# Minibinder mutations against a cytochrome c-type biogenesis protein H Ig-like domain

The target was the cytochrome c-type biogenesis protein H Ig-like domain-containing protein from Neptuniibacter caesariensis.

Target sequence: MVTNVSIAEEQSSPVFQIGVTISNKLPTERFSQNWPVHVYLTSPGSKIPLSSKTTRLDQLPFKTTLTEKDNVLPMFTLKGHKELVLVVKISSSGDPHKTGSEDYRQVSPAFEISPNDKTSLSMTLSEQ

Starting minibinder sequence: MSLKELMKAWNFLMSWLRNAESEKDRKEAIRAIKAFIKFVKRYMKRERERRKKKKKKSKKSKNN

Backbone model:
């Protein structure tokens, strides 16, 4: 671990405060409450997650902070992007690369990154 | 960066390659794997140089 404490804290790194809730309009009877929920940032149109955290459906509402400490791949970082999207995926398999027929995925509108500010994002999971 | 973190990244990449559903997806996974290998090579080079620098500083401090 390049300790996320020693290097990242000394540089201006983007910080994203994320809230994910689930609408009562989303029919959740098709999901299992223990299914993983992946919450991640990526560039628009990309399949490559940048920063990610995983929770379970029964842990919603879920609040978290995503930073460079949460990068999935160390060479693909949050720095240098002009725009990002937030993606939330409820996955029956738990494998982010597999697509199940019961899976659910929602993508935020693209948003611009401020290099010096914290960004707060909210997503309510719904069928529309 | 810990060995555990490198292993997690490697496992993510191998899962991606294993489950690639299209030739485009497979090529993207391979590209990411190549980038990861390059990253690890650079990290190991920097880590070796950092240890060499620390060893040199330790010798200098010991002589004082």
């Amino acid at each position: 671990m390049v300790t996320n404490v020693s290097i990242a804290e000394e540089q201006s790194s983007p910080v994203f405060q994320i809230g994910v809730t689930i609408s009562n309009k989303l029919p959740t009877e098709r999901f299992s409450q223990n299914w993983p929920v992946h919450v991640y940032l990526t560039s628009p149109g990309s399949k490559i997650p940048l920063s990610s955290k995983t929770t379970r459906l029964d842990q919603l509402p879920f609040k978290t902070t995503l930073t460079e400490k949460d990068n999935v791949l160390p060479m693909f970082t949050l720095k240098g992007h002009k725009e990002l999207v937030l993606v939330v995926k409820i996955s029956s398999s738990g494998d982010p690369h597999k697509t199940g027929s019961e899976d659910y995925r929602q993508v935020s509108p693209a948003f611009e990154i401020s290099p010096n500010d914290k960004t707060s994002l909210s997503m309510t999971l719904s069928e529309q | 960066m810990s060995l555990k973190e490198l292993m997690k990244a490697w496992n993510f990449l191998m899962s991606w390659l294993r489950n690639a559903e299209s030739e485009k997806d497979r090529k993207e996974a391979i590209r990411a794997i190549k980038a990861f290998i390059k990253f690890v090579k650079r990290y190991m080079k920097r880590e070796r140089e950092r240890r060499k620098k620390k060893k040199k500083k330790s010798k200098k401090s010991k002589n004082n």

All structures and binding outcomes described here were predicted by computer, and none was measured in an experiment.

## Met1Leu + Ser2Phe + Ala35Tyr

In the binder's opening loop, Met1 rested on target Pro74 and Ser2 had no lasting contact, while Ala35 in helix 2 touched target Met75. Changing them to leucine, phenylalanine and tyrosine was predicted to weaken binding greatly, so the starting design remained the parent sequence. No reliable bound structure emerged. Tyrosine may have crowded Met75, but its effect could not be separated from the others.

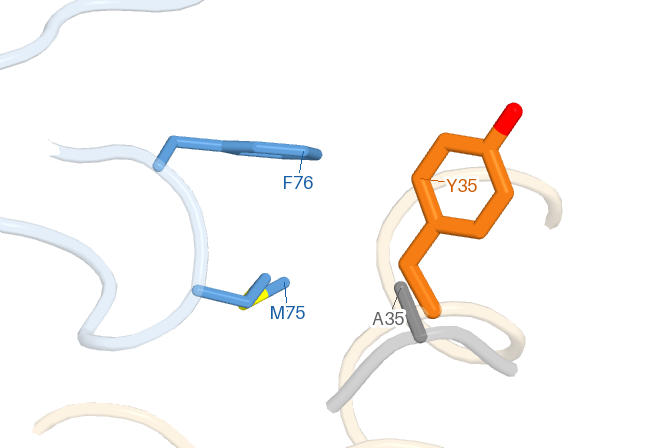
Ala35Tyr beside target Met75 and Phe76, with the old side chain in gray, the new one in orange and target residues in blue. In every panel, a dashed line is a polar contact in that particular model; the text follows the consensus of the predictions, so the two can differ.

## Glu5Trp

Tryptophan replaced Glu5, a residue in binder helix 1 with no consistent target contact. Predicted binding was essentially unchanged, and the mutation was not kept. Trp5 lay against target Asn71 and Pro74 and hydrogen-bonded to the backbone of Asn71 and Val72. The contacts did not explain why these additions brought no gain.

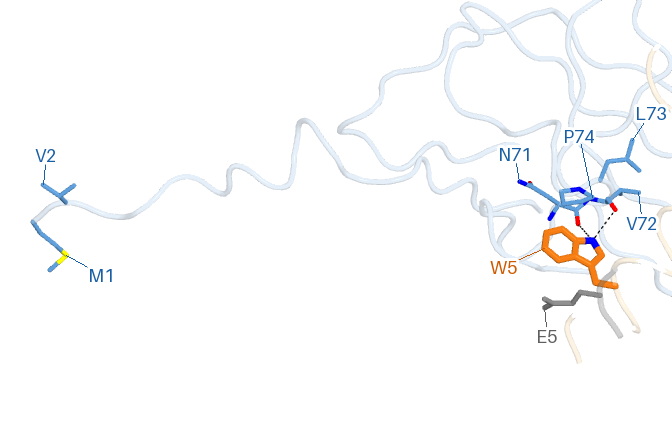
Glu5Trp beside target Asn71, Val72, Leu73 and Pro74.

## Glu5Phe + Arg42Ala

This variant put phenylalanine at binder position 5 and alanine at position 42 in helix 2, where neither original residue steadily touched the target. The pair was predicted to strengthen binding, and the variant became the parent sequence. Phe5 covered target Asn71, Val72, Leu73 and Pro74, while Ala42 stayed out of contact. A nonpolar ring plausibly suited this largely hydrophobic loop, although removing the arginine may also have contributed.

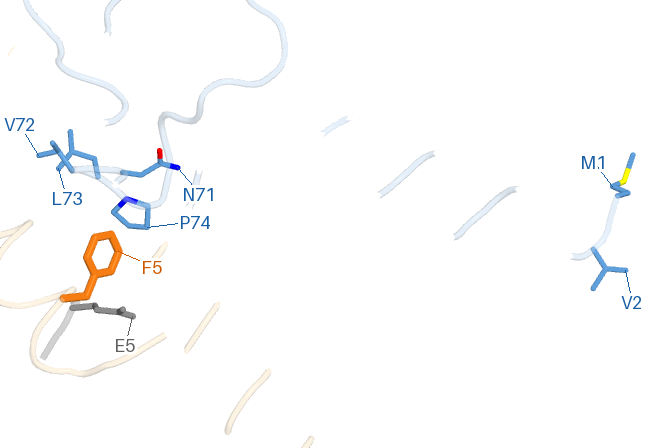
Glu5Phe with the target loop from Asn71 to Pro74.

## Phe12Tyr

Binder Phe12, in helix 1, sat among target Pro49, Val72, Leu73 and His97. Adding a hydroxyl to make tyrosine left predicted binding about level, and the parent sequence stood. Tyr12 kept the same neighbours and showed a backbone hydrogen bond to His97, suggesting that the hydroxyl was tolerated but added little.

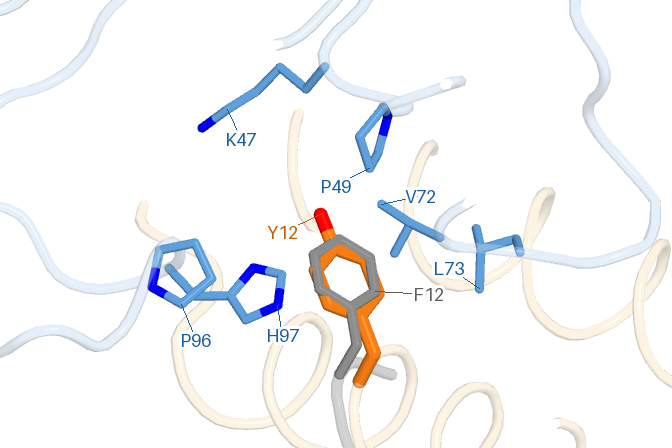
Phe12Tyr among target Pro49, Val72, Leu73 and His97.

## Phe5Met + Phe12Ile + Phe39Ile

Three binder rings were exchanged for nonaromatic side chains. Phe5 had covered target Asn71 through Pro74, Phe12 had met target Pro49, Val72, Leu73 and His97, and Phe39 in helix 2 had touched target Pro74 and Met75. Binding was predicted to weaken sharply, and the variant was dropped. It could not be placed confidently on the target, perhaps because hydrophobicity alone did not replace the broad face of one or more rings.

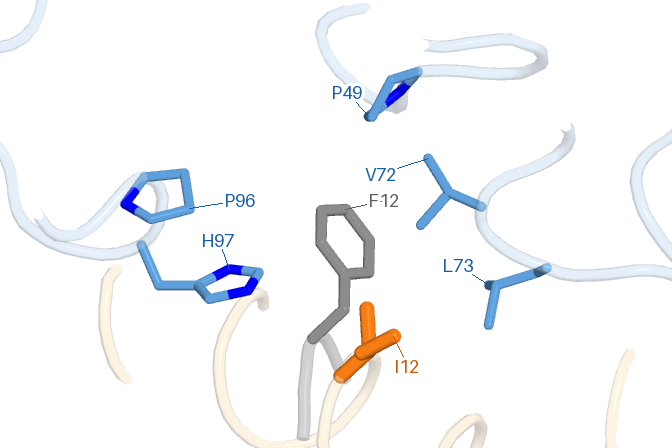
Phe12Ile near target Pro49, Val72, Leu73 and His97.

## Phe12Ser

Serine removed the binder ring that contacted target Pro49, Val72, Leu73 and His97. This single mutation was predicted to strengthen binding and was carried forward. Ser12 only grazed Val72 and His97, and binder Phe5 lost target Asn71. However, binder Glu28 in helix 2 now pressed against target Ser46 and formed hydrogen bonds to it and to the Lys47 backbone. The smaller side chain may have let the binder settle differently, trading local packing for polar contacts on its other helix.

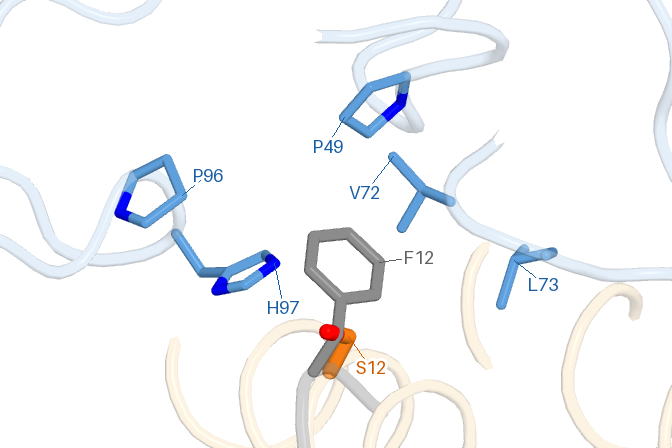
Phe12Ser with target Pro49, Val72, Leu73 and His97.

## Ala9Phe + Phe36Ile

Binder Ala9 in helix 1, which brushed target Val72, Leu73 and Pro74, became phenylalanine. Phe36 in helix 2, which leaned on target Pro74 and Met75, became isoleucine. Together they were predicted to weaken binding severely and were discarded. With no dependable bound model, crowding at position 9 and lost aromatic packing at position 36 both remained possible causes.

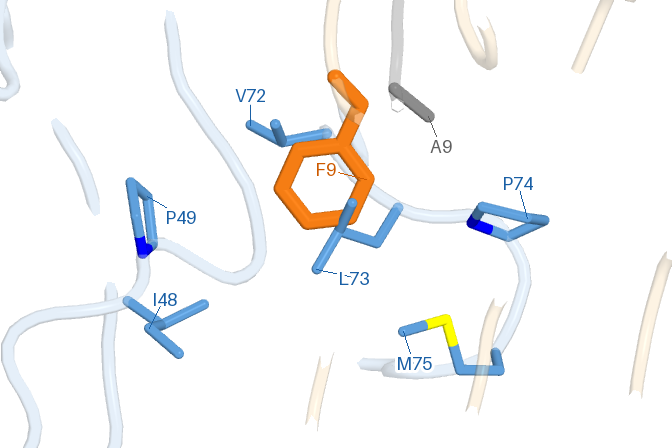
Ala9Phe laid onto the parent's pose, near target Val72, Leu73 and Pro74.

## Ser12Lys + Trp16Glu

Two charges entered binder helix 1, where Ser12 lightly touched target Val72 and His97, and Trp16 spanned target Ile48, Pro49, Val72, Leu73 and His97. The variant was predicted to weaken binding greatly, leaving the parent sequence in place. Its bound position was uncertain. Burying charges beside mostly nonpolar residues is costly because they must shed water, which probably counted against it.

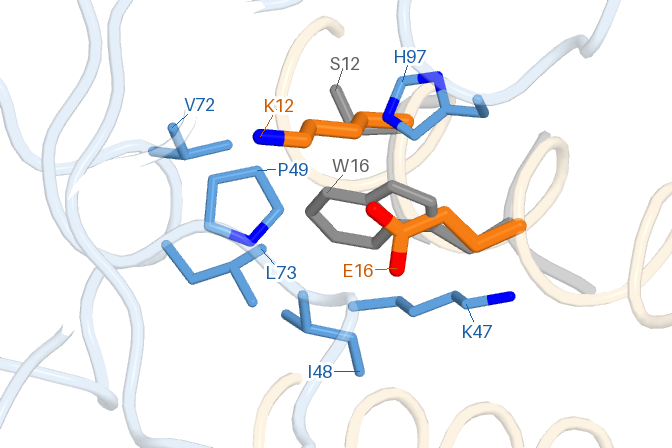
Ser12Lys + Trp16Glu on the parent's pose, with target Ile48, Pro49, Val72, Leu73 and His97.

## Asn19His

Histidine replaced binder Asn19, which lay in helix 1 against target His97 and Lys98. The prediction showed no appreciable change in binding, and the parent sequence kept asparagine. His19 touched the same two residues, so either polar side chain appeared adequate.

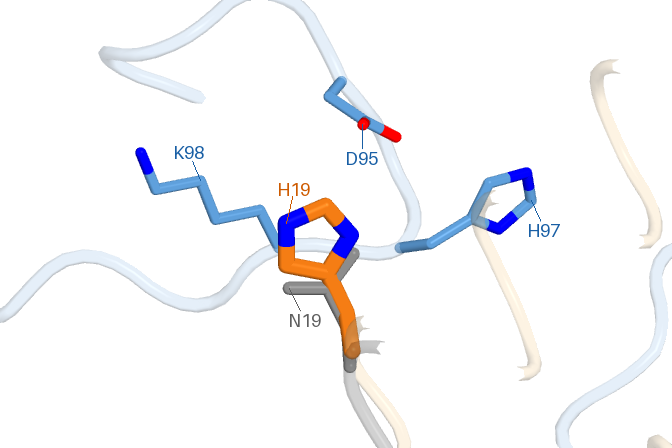
Asn19His beside target Asp95, His97 and Lys98.

## Phe5Gln + Trp16Met

Binder Phe5, on target Val72, Leu73 and Pro74, became glutamine, while Trp16, on target Ile48, Pro49, Val72, Leu73 and His97, became methionine. Binding was predicted to stay about the same, and neither mutation was retained. Gln5 made no persistent contact, and Met16 reached only Ile48 and His97. Meanwhile, binder Ser12 gained a hydrogen bond to target His97, and binder Ala32 met target Ile48. These gains may have offset the loss of the rings.

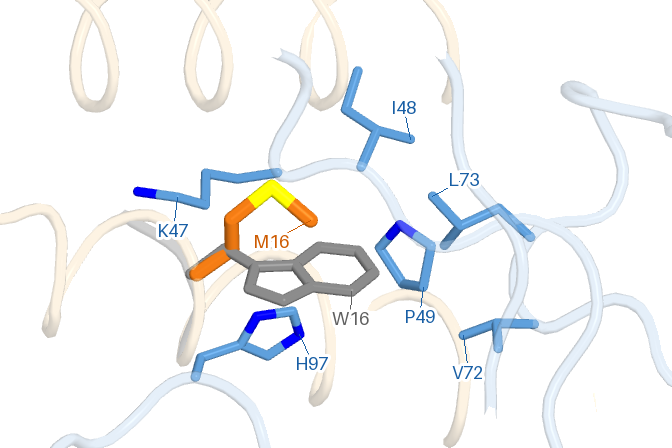
Trp16Met near target Ile48, Pro49, Val72, Leu73 and His97.

## Trp16Phe + Asn19His + Ala32Gly

Phenylalanine replaced binder Trp16 on the same broad patch, histidine replaced Asn19 beside target His97 and Lys98, and glycine replaced helix 2 residue Ala32 against target Phe76. This combination was predicted to strengthen binding, giving a new parent sequence.

Phe16 contacted target Lys47, Ile48 and His97, His19 kept the asparagine's partners, and Gly32 skimmed target Ile48, Met75 and Phe76. Since Asn19His alone had been neutral, a closer fit from the smaller residues at 16 and 32 seemed plausible, but no single mutation could be credited.

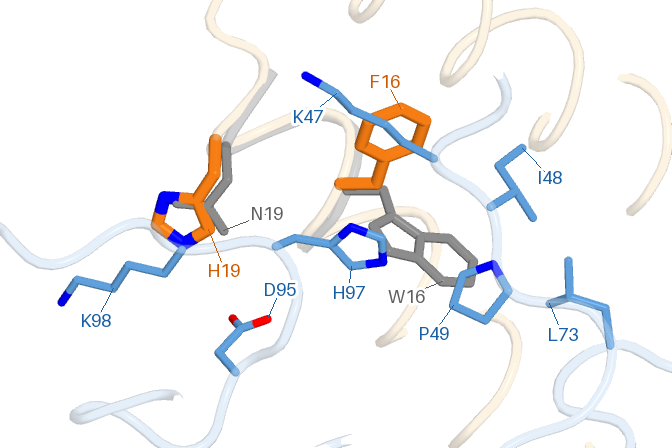
Trp16Phe + Asn19His with target Lys47, Ile48, His97 and Lys98.

## Phe16Asn + Ala35Phe + Phe36Val

This variant removed binder rings at 16 and 36 and added one at 35. Phe16 had touched target Lys47, Ile48 and His97, Ala35 had met target Met75 and Phe76, and Phe36 had covered target Pro74 and Met75. Predicted binding weakened drastically, and the variant was set aside. No trustworthy complex was obtained, and either lost packing or excess bulk could have been responsible.

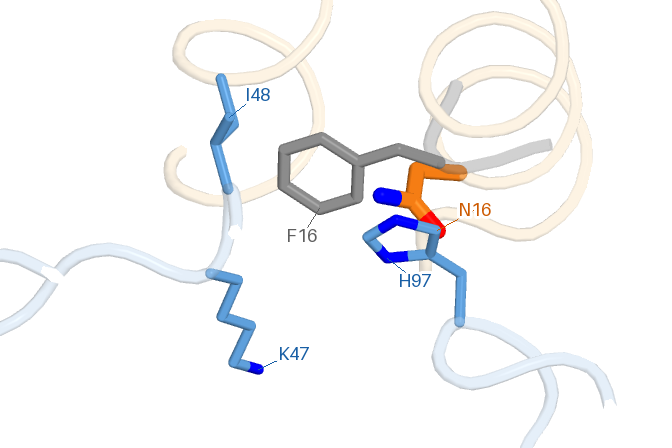
Phe16Asn laid onto the parent's pose, beside target Lys47, Ile48 and His97.

## Glu28Trp + Phe36Ile

Binder Glu28 touched target Ser46 and Ile48 and hydrogen-bonded to Ser46 and the Lys47 backbone, while Phe36 rested on target Pro74 and Met75. Substituting tryptophan and isoleucine was predicted to weaken binding greatly, so both were rejected. The bound arrangement was unresolved. Tryptophan cannot accept hydrogen bonds as a carboxylate does, but Phe36Ile had appeared in an earlier large loss and was also suspect.

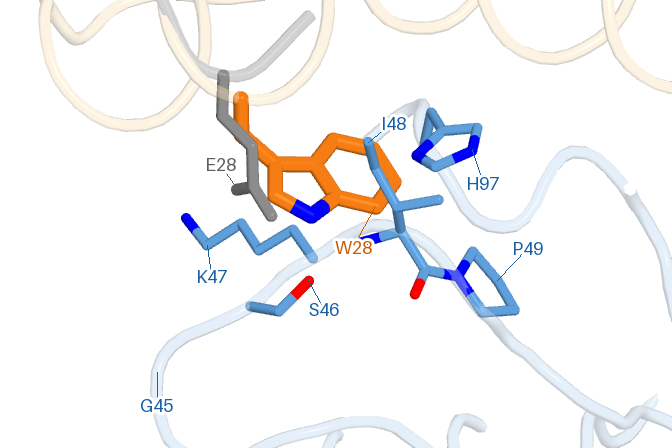
Glu28Trp on the parent's pose, near target Ser46, Lys47 and Ile48.

## His19Ala + Asp25Gln + Phe36Leu

Alanine replaced binder His19 beside target His97 and Lys98, and leucine replaced Phe36 on target Pro74 and Met75. Glutamine neutralized binder Asp25 in helix 2, which had formed a salt bridge with target Lys47. The three were predicted to weaken binding severely and were not adopted. Without a credible bound structure, the loss could only tentatively be traced to the missing charge pair or reduced packing.

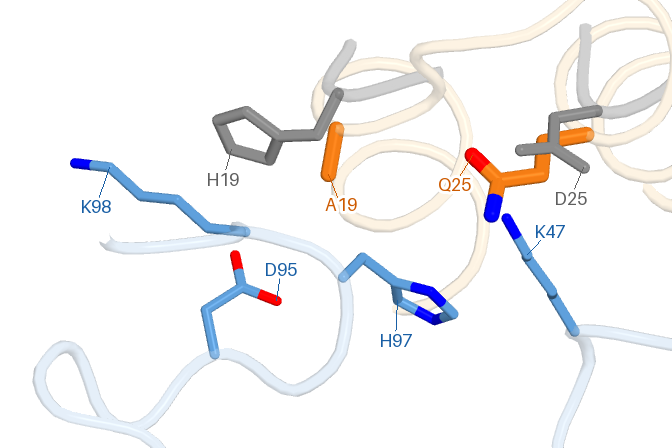
His19Ala + Asp25Gln on the parent's pose, with target Lys47, Asp95, His97 and Lys98.

## Ala9Ser + Phe16Trp + Asn63Asp

Binder Ala9, against target Leu73, became serine, and Phe16, against target Lys47, Ile48 and His97, reverted to tryptophan. Asn63, out of contact at the end of helix 2, became aspartate. The variant was predicted to weaken binding, and the parent sequence stood.

Binder Ser9 hydrogen-bonded to the target's Val72 backbone and Ser12 to its His97. Trp16 kept Ile48 and His97 but lost Lys47, and Asp63 found no partner. The new hydrogen bonds apparently did not repay the packing given up.

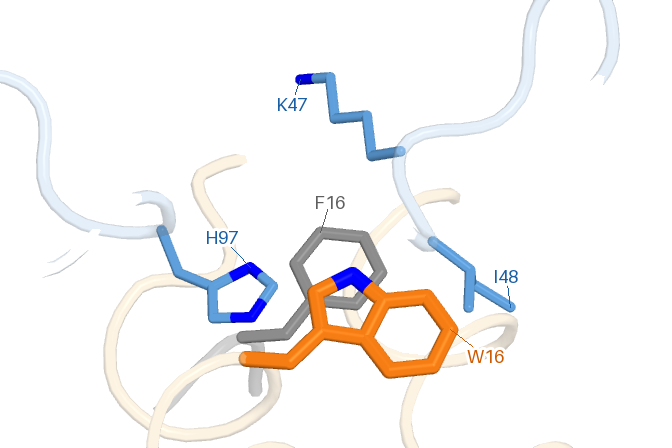
Phe16Trp beside target Lys47, Ile48 and His97.

## Ala9Tyr + Ser15Leu + His19Lys

In binder helix 1, Ala9 touched target Leu73, Ser15 hydrogen-bonded to target Asp95, and His19 met target His97 and Lys98. With tyrosine, leucine and lysine in their places, binding was predicted to weaken sharply, and none was kept. The modelling gave no convincing placement. Crowding at 9, loss of the serine hydroxyl and repulsion from Lys98 were all possible causes.

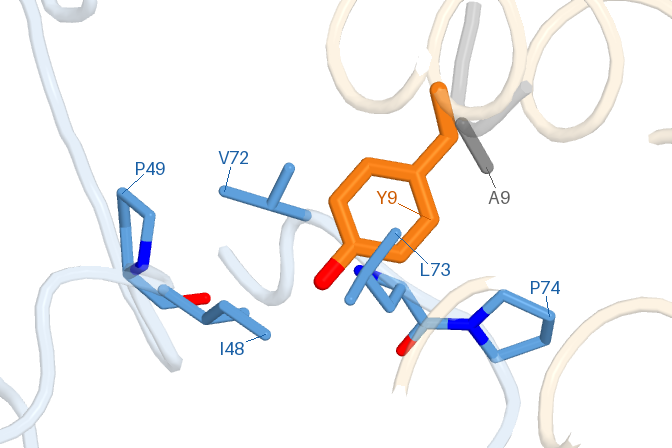
Ala9Tyr laid onto the parent's pose, near target Val72, Leu73 and Pro74.

## Glu28Gln + Phe39Val

Glutamine removed the charge of binder Glu28, the hydrogen-bond partner of target Ser46 and Lys47, and valine replaced Phe39 on target Pro74 and Met75. The pair was predicted to weaken binding greatly and was dropped. No reliable complex resulted. An amide may have held the loop less well, or valine may have been too short to reach Pro74 and Met75.

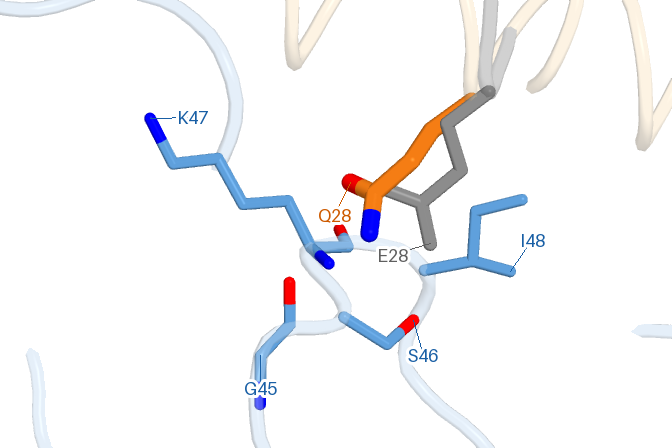
Glu28Gln on the parent's pose, with target Gly45, Ser46, Lys47 and Ile48.

## The resulting design

The best design carried Glu5Phe + Phe12Ser + Trp16Phe + Asn19His + Ala32Gly + Arg42Ala. Together these mutations were predicted to strengthen binding greatly over the start, and the interface was modelled with confidence.

Final sequence: MSLKFLMKAWNSLMSFLRHAESEKDRKEAIRGIKAFIKFVKAYMKRERERRKKKKKKSKKSKNN

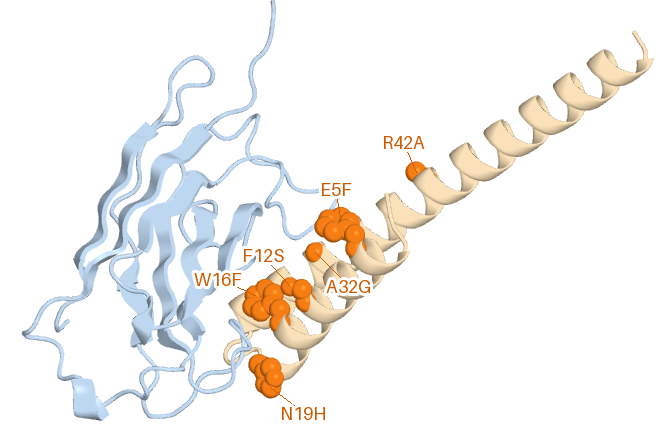
The whole final complex, with the target in pale blue, the binder in pale orange and side chains that differ from the start as orange spheres.

## What the predictions favored

The predictions favored nonpolar cover for the target loop from Val72 to Phe76, supplied by binder Met1, Phe5, Ala9, Leu13, Ala35, Phe36 and Phe39. Every variant that replaced Phe36 or Phe39, or put a ring at 9 or 35, was predicted to weaken binding greatly, although each also carried other mutations. The ring at 5 was dispensable in one combination.

Around target Ile48 and His97, the favored binder had a small serine at 12 and a hydrophobic residue at 16, with phenylalanine doing best alongside His19 and Gly32. Asparagine and histidine both served at 19. Polar contacts completed the site: binder Ser15 with target Asp95, Asp25 with target Lys47, and Glu28 with target Ser46 and the Lys47 backbone.

The combined mutations argued against removing those polar partners or placing charges at 12 and 16 together. Extra contacts alone did not ensure stronger predicted binding, and the only gain isolated to one mutation came from making a side chain smaller.